Student: The binder covers a surface made mostly of strands, with many aromatic and acidic side chains, on a DUF4377 domain-containing protein from Bacteroidota.

The target sequence is: MKTLITLFTLLSFVFVKDQETLSIKATFFGHEEGFYYFTDFNDNSFFFEGVEAAAKEKFDLTKKSFIGKKFNITYKIETTKGEYGEEYYASIIVDLVMLE

The starting antibody Fv is: VH: EVQLVESGGGLVQPGGSLRLSCEASEINISKSTMNWVRQAPGKGLEWVSIIKGKSRTGYADSVKGRFTISRDNSKNTMYLQMNSLRAEDTAVYYCARLNKQDAFDFWGQGTLVTVSS VL: QSVLTQPPSVSAAPGQKVTISCSGSSSKFRYGVFSWYQQLPGTAPKLLIYDNNKRPSGIPDRFSGSKSGTSATLGITGLQTGDEADYYCGTGLVGVMNRVFGGGTKLTVL

How do they meet?

Tutor: Every complex here is a model, and every binding outcome is predicted rather than measured. Numbering is sequential along each chain. Light-chain CDR3 makes backbone hydrogen bonds with target Ser45 and Phe47, while heavy-chain CDR2 meets target Tyr37 and Ser45.

Student: What about light-chain Y31L? That CDR1 tyrosine rests against target Ile77 and Tyr89.

Tutor: It brings a large predicted gain and becomes the parent sequence for further swaps. The leucine contacts target Leu22 and the binder shifts, with heavy-chain Lys52 reaching target Phe35 and Phe47. Heavy-chain framework residue Lys64 trades hydrogen bonds for a salt bridge to target Asp43. The smaller side chain may let the whole binder settle better.

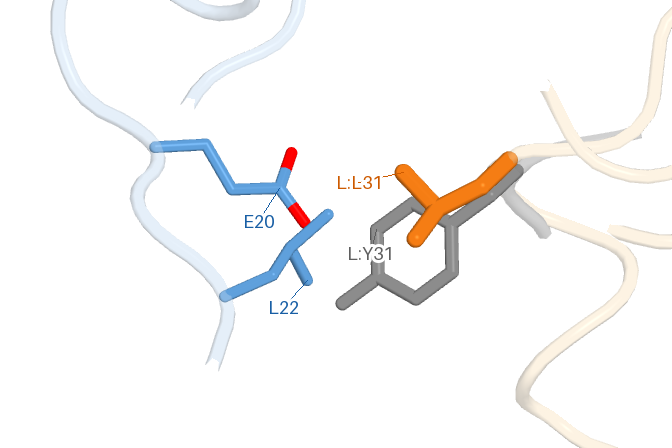
Light-chain Y31L near target Glu20 and Leu22, with the old binder laid onto the new pose, the old side chain gray, the new orange and target residues blue. These views use one predicted model apiece and draw its polar contacts as dashes; the discussion ignores those that don't recur across predictions.

Student: Heavy-chain Ser55, in CDR2, only grazes target Glu32. What does S55G do?

Tutor: The predicted effect is negative, so the serine stays. Glycine makes no lasting target contact, and its flexibility may loosen the loop.

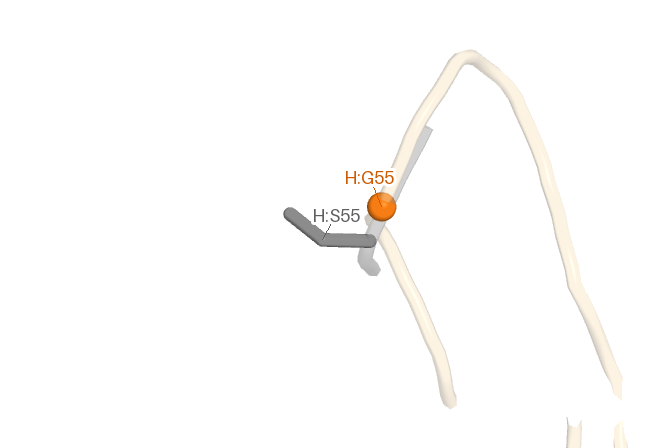
Heavy-chain S55G, with no target residue near enough to draw.

Student: And heavy-chain Q101Y? This CDR3 glutamine hydrogen-bonds to the backbone of target Glu87.

Tutor: That swap is expected to reduce affinity sharply. No reliable binding arrangement emerges, so the new contacts are unknown. Perhaps the bulky ring cannot reproduce the slender amide's hydrogen bond.

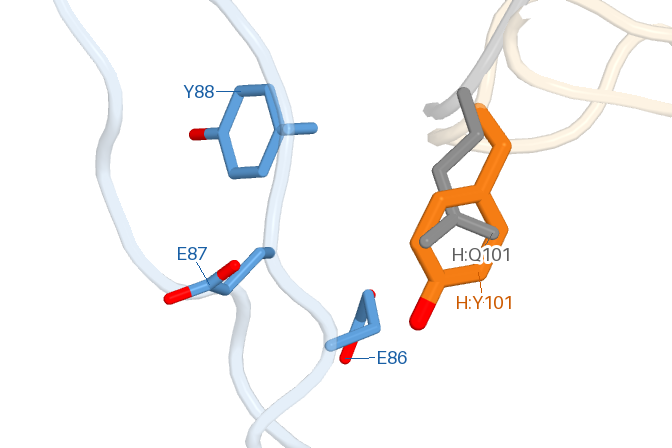
Heavy-chain Q101Y laid onto the earlier pose, beside target Glu86, Glu87 and Tyr88.

Student: Suppose heavy-chain S55R/T57R comes with light-chain M97R. The serine skims target Glu32, the threonine and methionine backbones bond to target Ser45, and the methionine lies against Ser45 and Phe47.

Tutor: A large predicted loss follows, with the binder's placement uncertain. The long, charged arginines may crowd the target strand, but no single swap can be blamed.

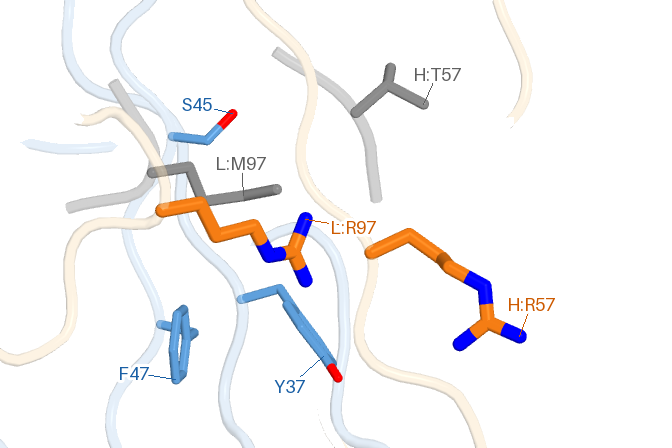
Light-chain M97R and heavy-chain T57R with target Tyr37, Ser45 and Phe47.

Student: How about heavy-chain G53R, where the CDR2 glycine brushes target Glu32 and Tyr37?

Tutor: The predicted effect is strongly negative, and the modeled complex is unreliable. A nearby glutamate might seem to invite arginine, but this spot probably needs glycine's small size or backbone freedom.

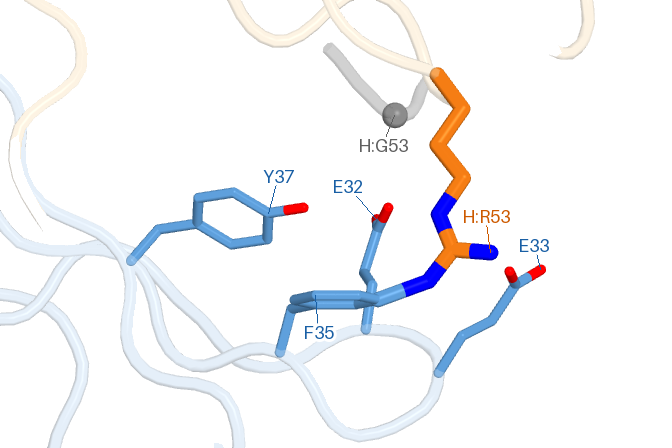
Heavy-chain G53R among target Glu32, Glu33, Phe35 and Tyr37.

Student: Light-chain Val94, in CDR3, nestles against target Ile77, Tyr89 and Ala90. What happens with V94Y?

Tutor: It is expected to reduce affinity greatly, leaving the parent sequence unchanged. There is no trustworthy pose to inspect, though tyrosine may simply be too large for the space valine fills.

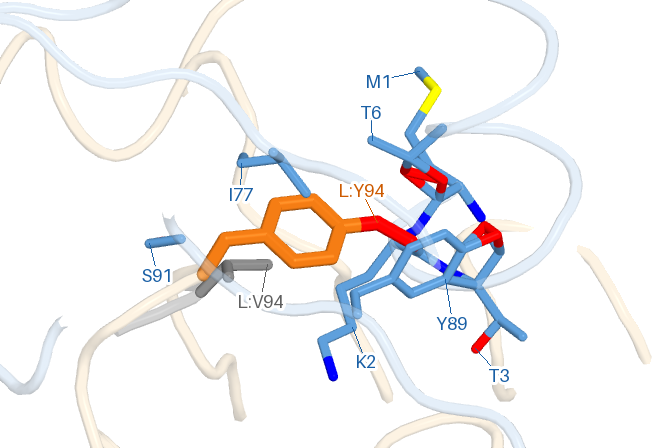
Light-chain V94Y with target residues including Ile77, Tyr89 and Ser91.

Student: Consider heavy-chain R56Y/D102L with light-chain V94P. The CDR2 arginine leans on target Phe29 and Tyr37, the CDR3 aspartate has no stable target partner, and the valine sits as before.

Tutor: This design gives a predicted gain, and all three swaps enter the parent sequence. Heavy-chain Tyr56 keeps the aromatic neighbors and adds target Glu32, while heavy-chain Leu102 finds no steady partner. Light-chain Pro94 holds target Ile77 and Tyr89, and its backbone bonds to Ser91. Light-chain Asp51 and Met97 also pick up target Tyr89 and Tyr37, respectively. Aromatic packing and a stiffer loop could both help, but their contributions cannot be separated.

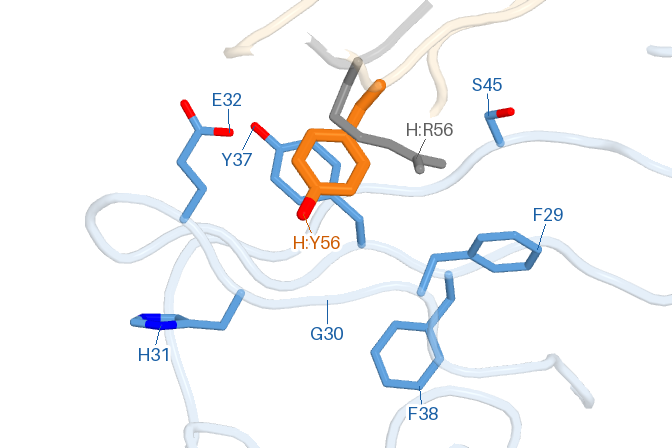
Heavy-chain R56Y with target residues including Phe29, Glu32 and Tyr37.

Student: Light-chain Gly95 pairs backbone to backbone with target Phe47. How does G95V fare?

Tutor: It shows a large predicted loss. Valine keeps that bond and adds contacts with target Phe46, Phe48, Tyr75 and Ser91. However, light-chain Pro94 loses its hydrogen bond, light-chain Met97 leaves target Tyr37, and heavy-chain Lys64 loses its salt bridge. Making room for a side chain seems to disturb the wider interface.

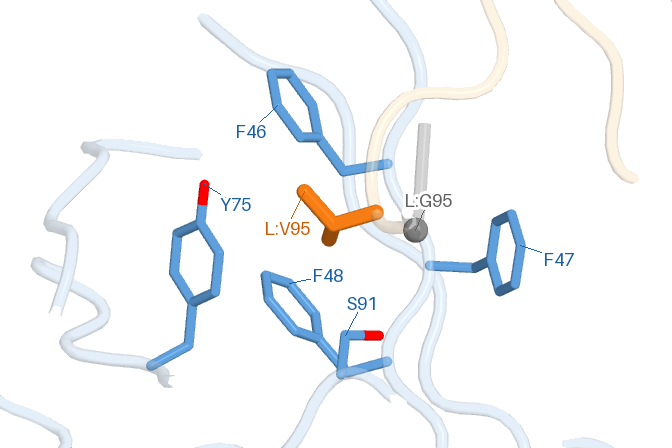
Light-chain G95V amid target Phe46, Phe47, Phe48, Tyr75 and Ser91.

Student: What of light-chain R99Y? This CDR3 arginine has no persistent contact with the target.

Tutor: It is expected to enhance affinity and is carried forward. Tyrosine has no persistent contact either. Elsewhere, light-chain Leu31 gains target Ile77, while light-chain Asp51 loses its hold on target Tyr89. These contacts do not clearly explain the result, which may reflect loop shape.

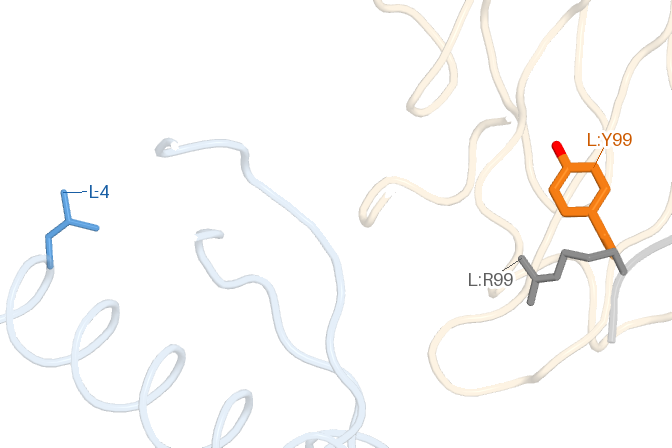
Light-chain R99Y with target Leu4.

Student: Heavy-chain Lys100, in CDR3, lies along target Tyr88. What does K100V change?

Tutor: The predicted effect is about neutral, so lysine remains. Valine touches target Tyr88 and Glu86, which suggests that the positive charge is dispensable here.

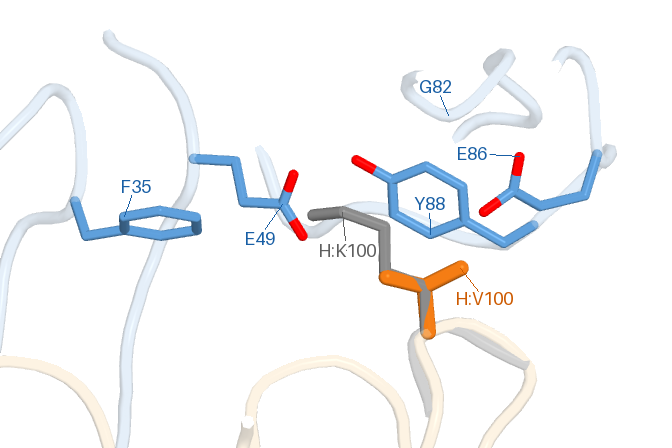
Heavy-chain K100V with target residues including Glu86 and Tyr88.

Student: And heavy-chain K52F/Y56W/K100M? In that order, the old residues contact target Phe35, Tyr37 and Phe47; Phe29, Glu32 and Tyr37; and Tyr88.

Tutor: Together they produce a large predicted loss. The phenylalanine lacks the target Tyr37 contact, the tryptophan hydrogen-bonds to Tyr37 but gives up Glu32, and the methionine adds Glu86. The backbone of heavy-chain Lys54 also loses its bond to target Glu32. Bulkier rings may distort CDR2, though no swap is isolated.

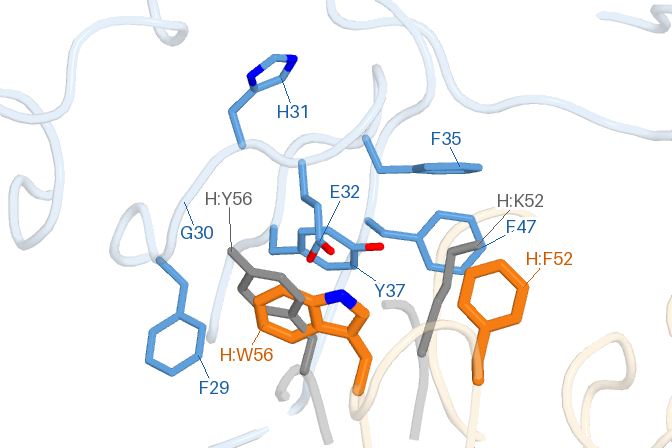
Heavy-chain K52F/Y56W with target residues including Phe29, Glu32, Phe35, Tyr37 and Phe47.

Student: What does light-chain G95K do at the glycine that bonds to the backbone of target Phe47?

Tutor: The predicted effect is strongly negative. Lysine preserves that bond, reaches the same neighbors as valine, and hydrogen-bonds to target Tyr75. Yet light-chain Pro94 again loses its bond to target Ser91, and light-chain Leu31 leaves target Leu22. Extra local contacts apparently cannot repay the disruption.

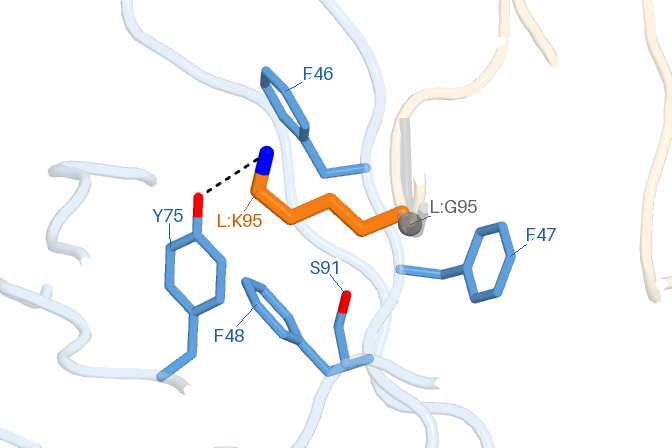
Light-chain G95K amid target Phe46, Phe47, Phe48, Tyr75 and Ser91.

Student: Heavy-chain Gly53 is just within reach of target Glu32 and Tyr37. What about G53T?

Tutor: This swap is expected to reduce affinity substantially. Threonine presses against target Glu32, but that residue's bond to heavy-chain Lys54 disappears, and heavy-chain Gln101 loses contact with target Glu86. Even a modest side chain seems to upset this loop.

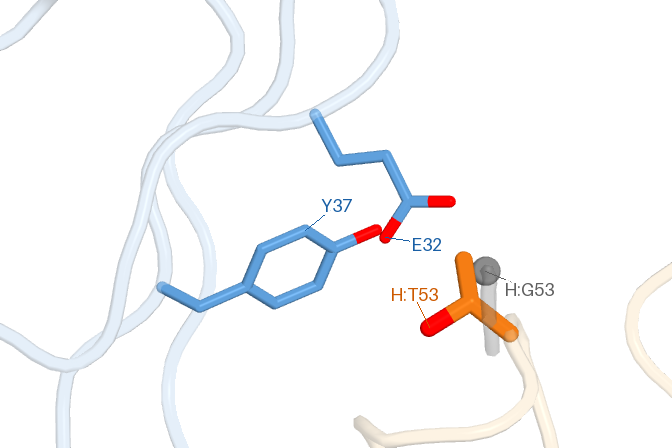
Heavy-chain G53T beside target Glu32 and Tyr37.

Student: Take heavy-chain G53S/K100N with light-chain P94D. That replaces the same glycine, the lysine on target Tyr88, and the proline meeting target Ile77, Tyr89 and Ser91.

Tutor: The result is a large predicted loss, without a dependable pose. Serine may disturb the glycine site, and aspartate would bring charge to a largely nonpolar patch, but either explanation is tentative.

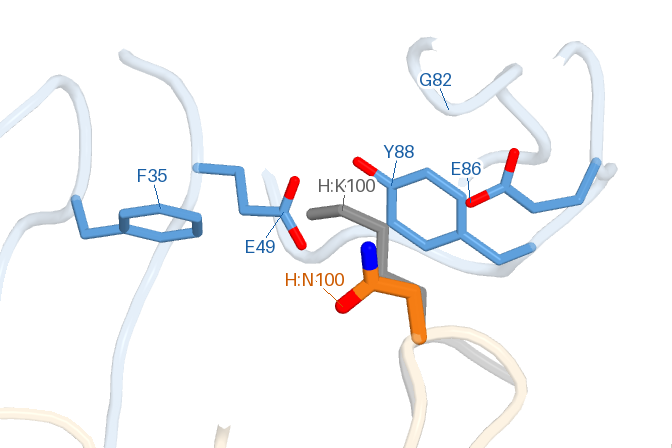
Heavy-chain K100N laid onto the earlier pose, with target residues including Glu86 and Tyr88.

Student: How does heavy-chain K52M/Y56R/Q101H compare? The lysine and tyrosine cover the aromatic patch around target Tyr37, while the glutamine touches target Glu86 and bonds to Glu87.

Tutor: Its predicted effect is negative. Methionine retains the lysine's contacts, arginine exchanges target Glu32 for a hydrogen bond to Thr39, and histidine keeps Glu86 but lacks the Glu87 bond. Light-chain Met97 also leaves target Tyr37. The missing interactions may jointly outweigh the new one.

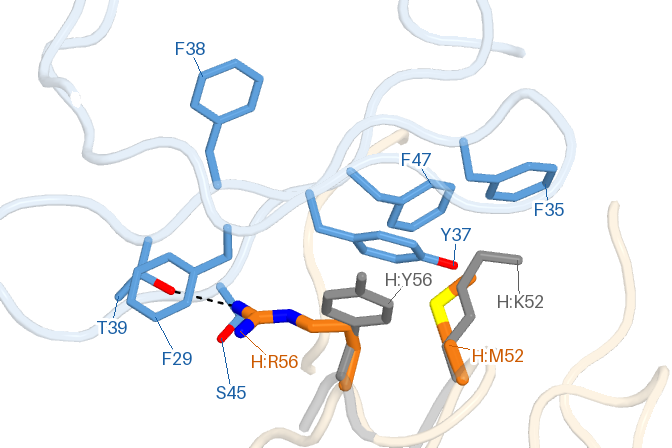
Heavy-chain K52M/Y56R with target residues including Phe29, Phe35, Tyr37, Thr39 and Phe47.

Student: And light-chain D51V/G95F/M97E? The CDR2 aspartate only brushes target Glu87 and Tyr89. In CDR3, the glycine bonds to the backbone of target Phe47, and the methionine bonds to that of Ser45 while resting on Tyr37, Ser45 and Phe47.

Tutor: This design is expected to reduce affinity steeply, and its position on the target is too uncertain to read contacts from. Phenylalanine may crowd the glycine site, as valine and lysine seem to, and glutamate would put a charge against aromatic rings, but each swap's share is unknown.

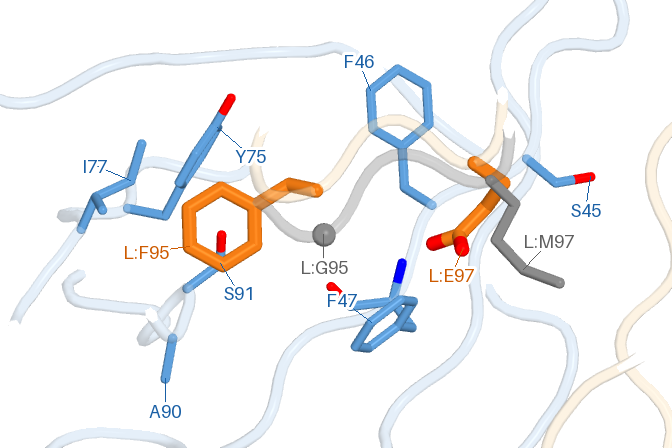
Light-chain G95F/M97E laid onto the earlier pose, with target residues including Ser45, Phe46, Phe47 and Tyr75.

Student: What about heavy-chain G58Y with light-chain R30G/P94V? The CDR2 glycine lightly meets target Ser45, the CDR1 arginine forms a salt bridge with target Glu20, and the proline engages target Ile77, Tyr89 and Ser91.

Tutor: That is a predicted loss, so the parent sequence stands. Tyrosine contacts target Asp43, Asn44 and Ser45, and valine keeps the proline's partners while adding target Ala90, but the Glu20 salt bridge vanishes. The binder shifts, heavy-chain Thr57 and Lys64 lose hydrogen bonds, and light-chain Leu31 leaves target Ile77. Either the added ring or the missing charge could contribute.

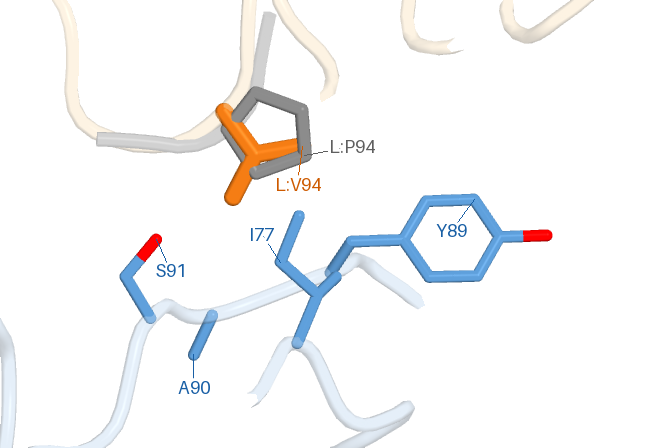
Light-chain P94V with target Ile77, Tyr89, Ala90 and Ser91.

Student: Which design comes out best overall?

Tutor: The one carrying heavy-chain R56Y/D102L and light-chain Y31L/V94P/R99Y. It has a confidently modeled interface and a large predicted gain over the start.

Its sequence is: VH: EVQLVESGGGLVQPGGSLRLSCEASEINISKSTMNWVRQAPGKGLEWVSIIKGKSYTGYADSVKGRFTISRDNSKNTMYLQMNSLRAEDTAVYYCARLNKQLAFDFWGQGTLVTVSS VL: QSVLTQPPSVSAAPGQKVTISCSGSSSKFRLGVFSWYQQLPGTAPKLLIYDNNKRPSGIPDRFSGSKSGTSATLGITGLQTGDEADYYCGTGLPGVMNYVFGGGTKLTVL

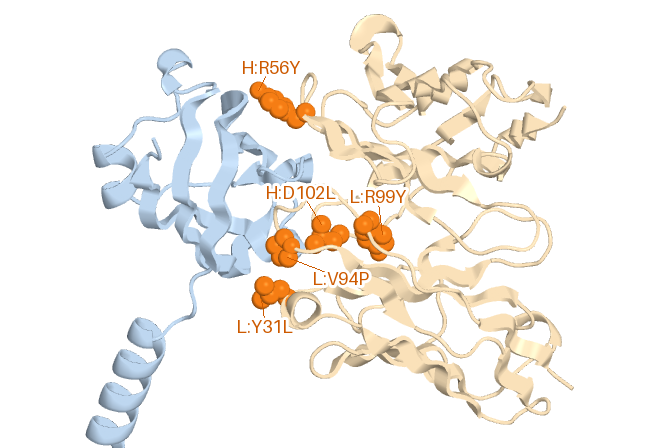
The whole final complex, with the target pale blue, the binder pale orange and side chains that differ from the start as orange spheres.

Student: So what does this target want from a binder?

Tutor: The predictions favor a light-chain CDR3 that pairs with the target's backbone, Gly95 with target Phe47 and Met97 with target Ser45. Nearby, they favor compact nonpolar side chains, leucine at light-chain 31 and proline at 94, although no design isolates the effect of proline versus valine. Tyrosine at light-chain 99 appears to help indirectly.

On the heavy-chain side, they favor the long side chain of Lys52 and the ring of Tyr56 over the target's aromatic patch, with the caveat that both are varied only in combinations. Heavy-chain Gln101 supplies a hydrogen bond to the target's backbone, while position 100 accepts lysine or valine. Heavy-chain Lys64 and light-chain Arg30 pair with target Asp43 and Glu20.

The predictions argue against side chains at heavy-chain Gly53 or light-chain Gly95, glycine at heavy-chain 55, and tyrosine at light-chain 94 or heavy-chain 101. Above all, they discourage adding bulk that makes local contacts at the expense of the surrounding backbone hydrogen bonds.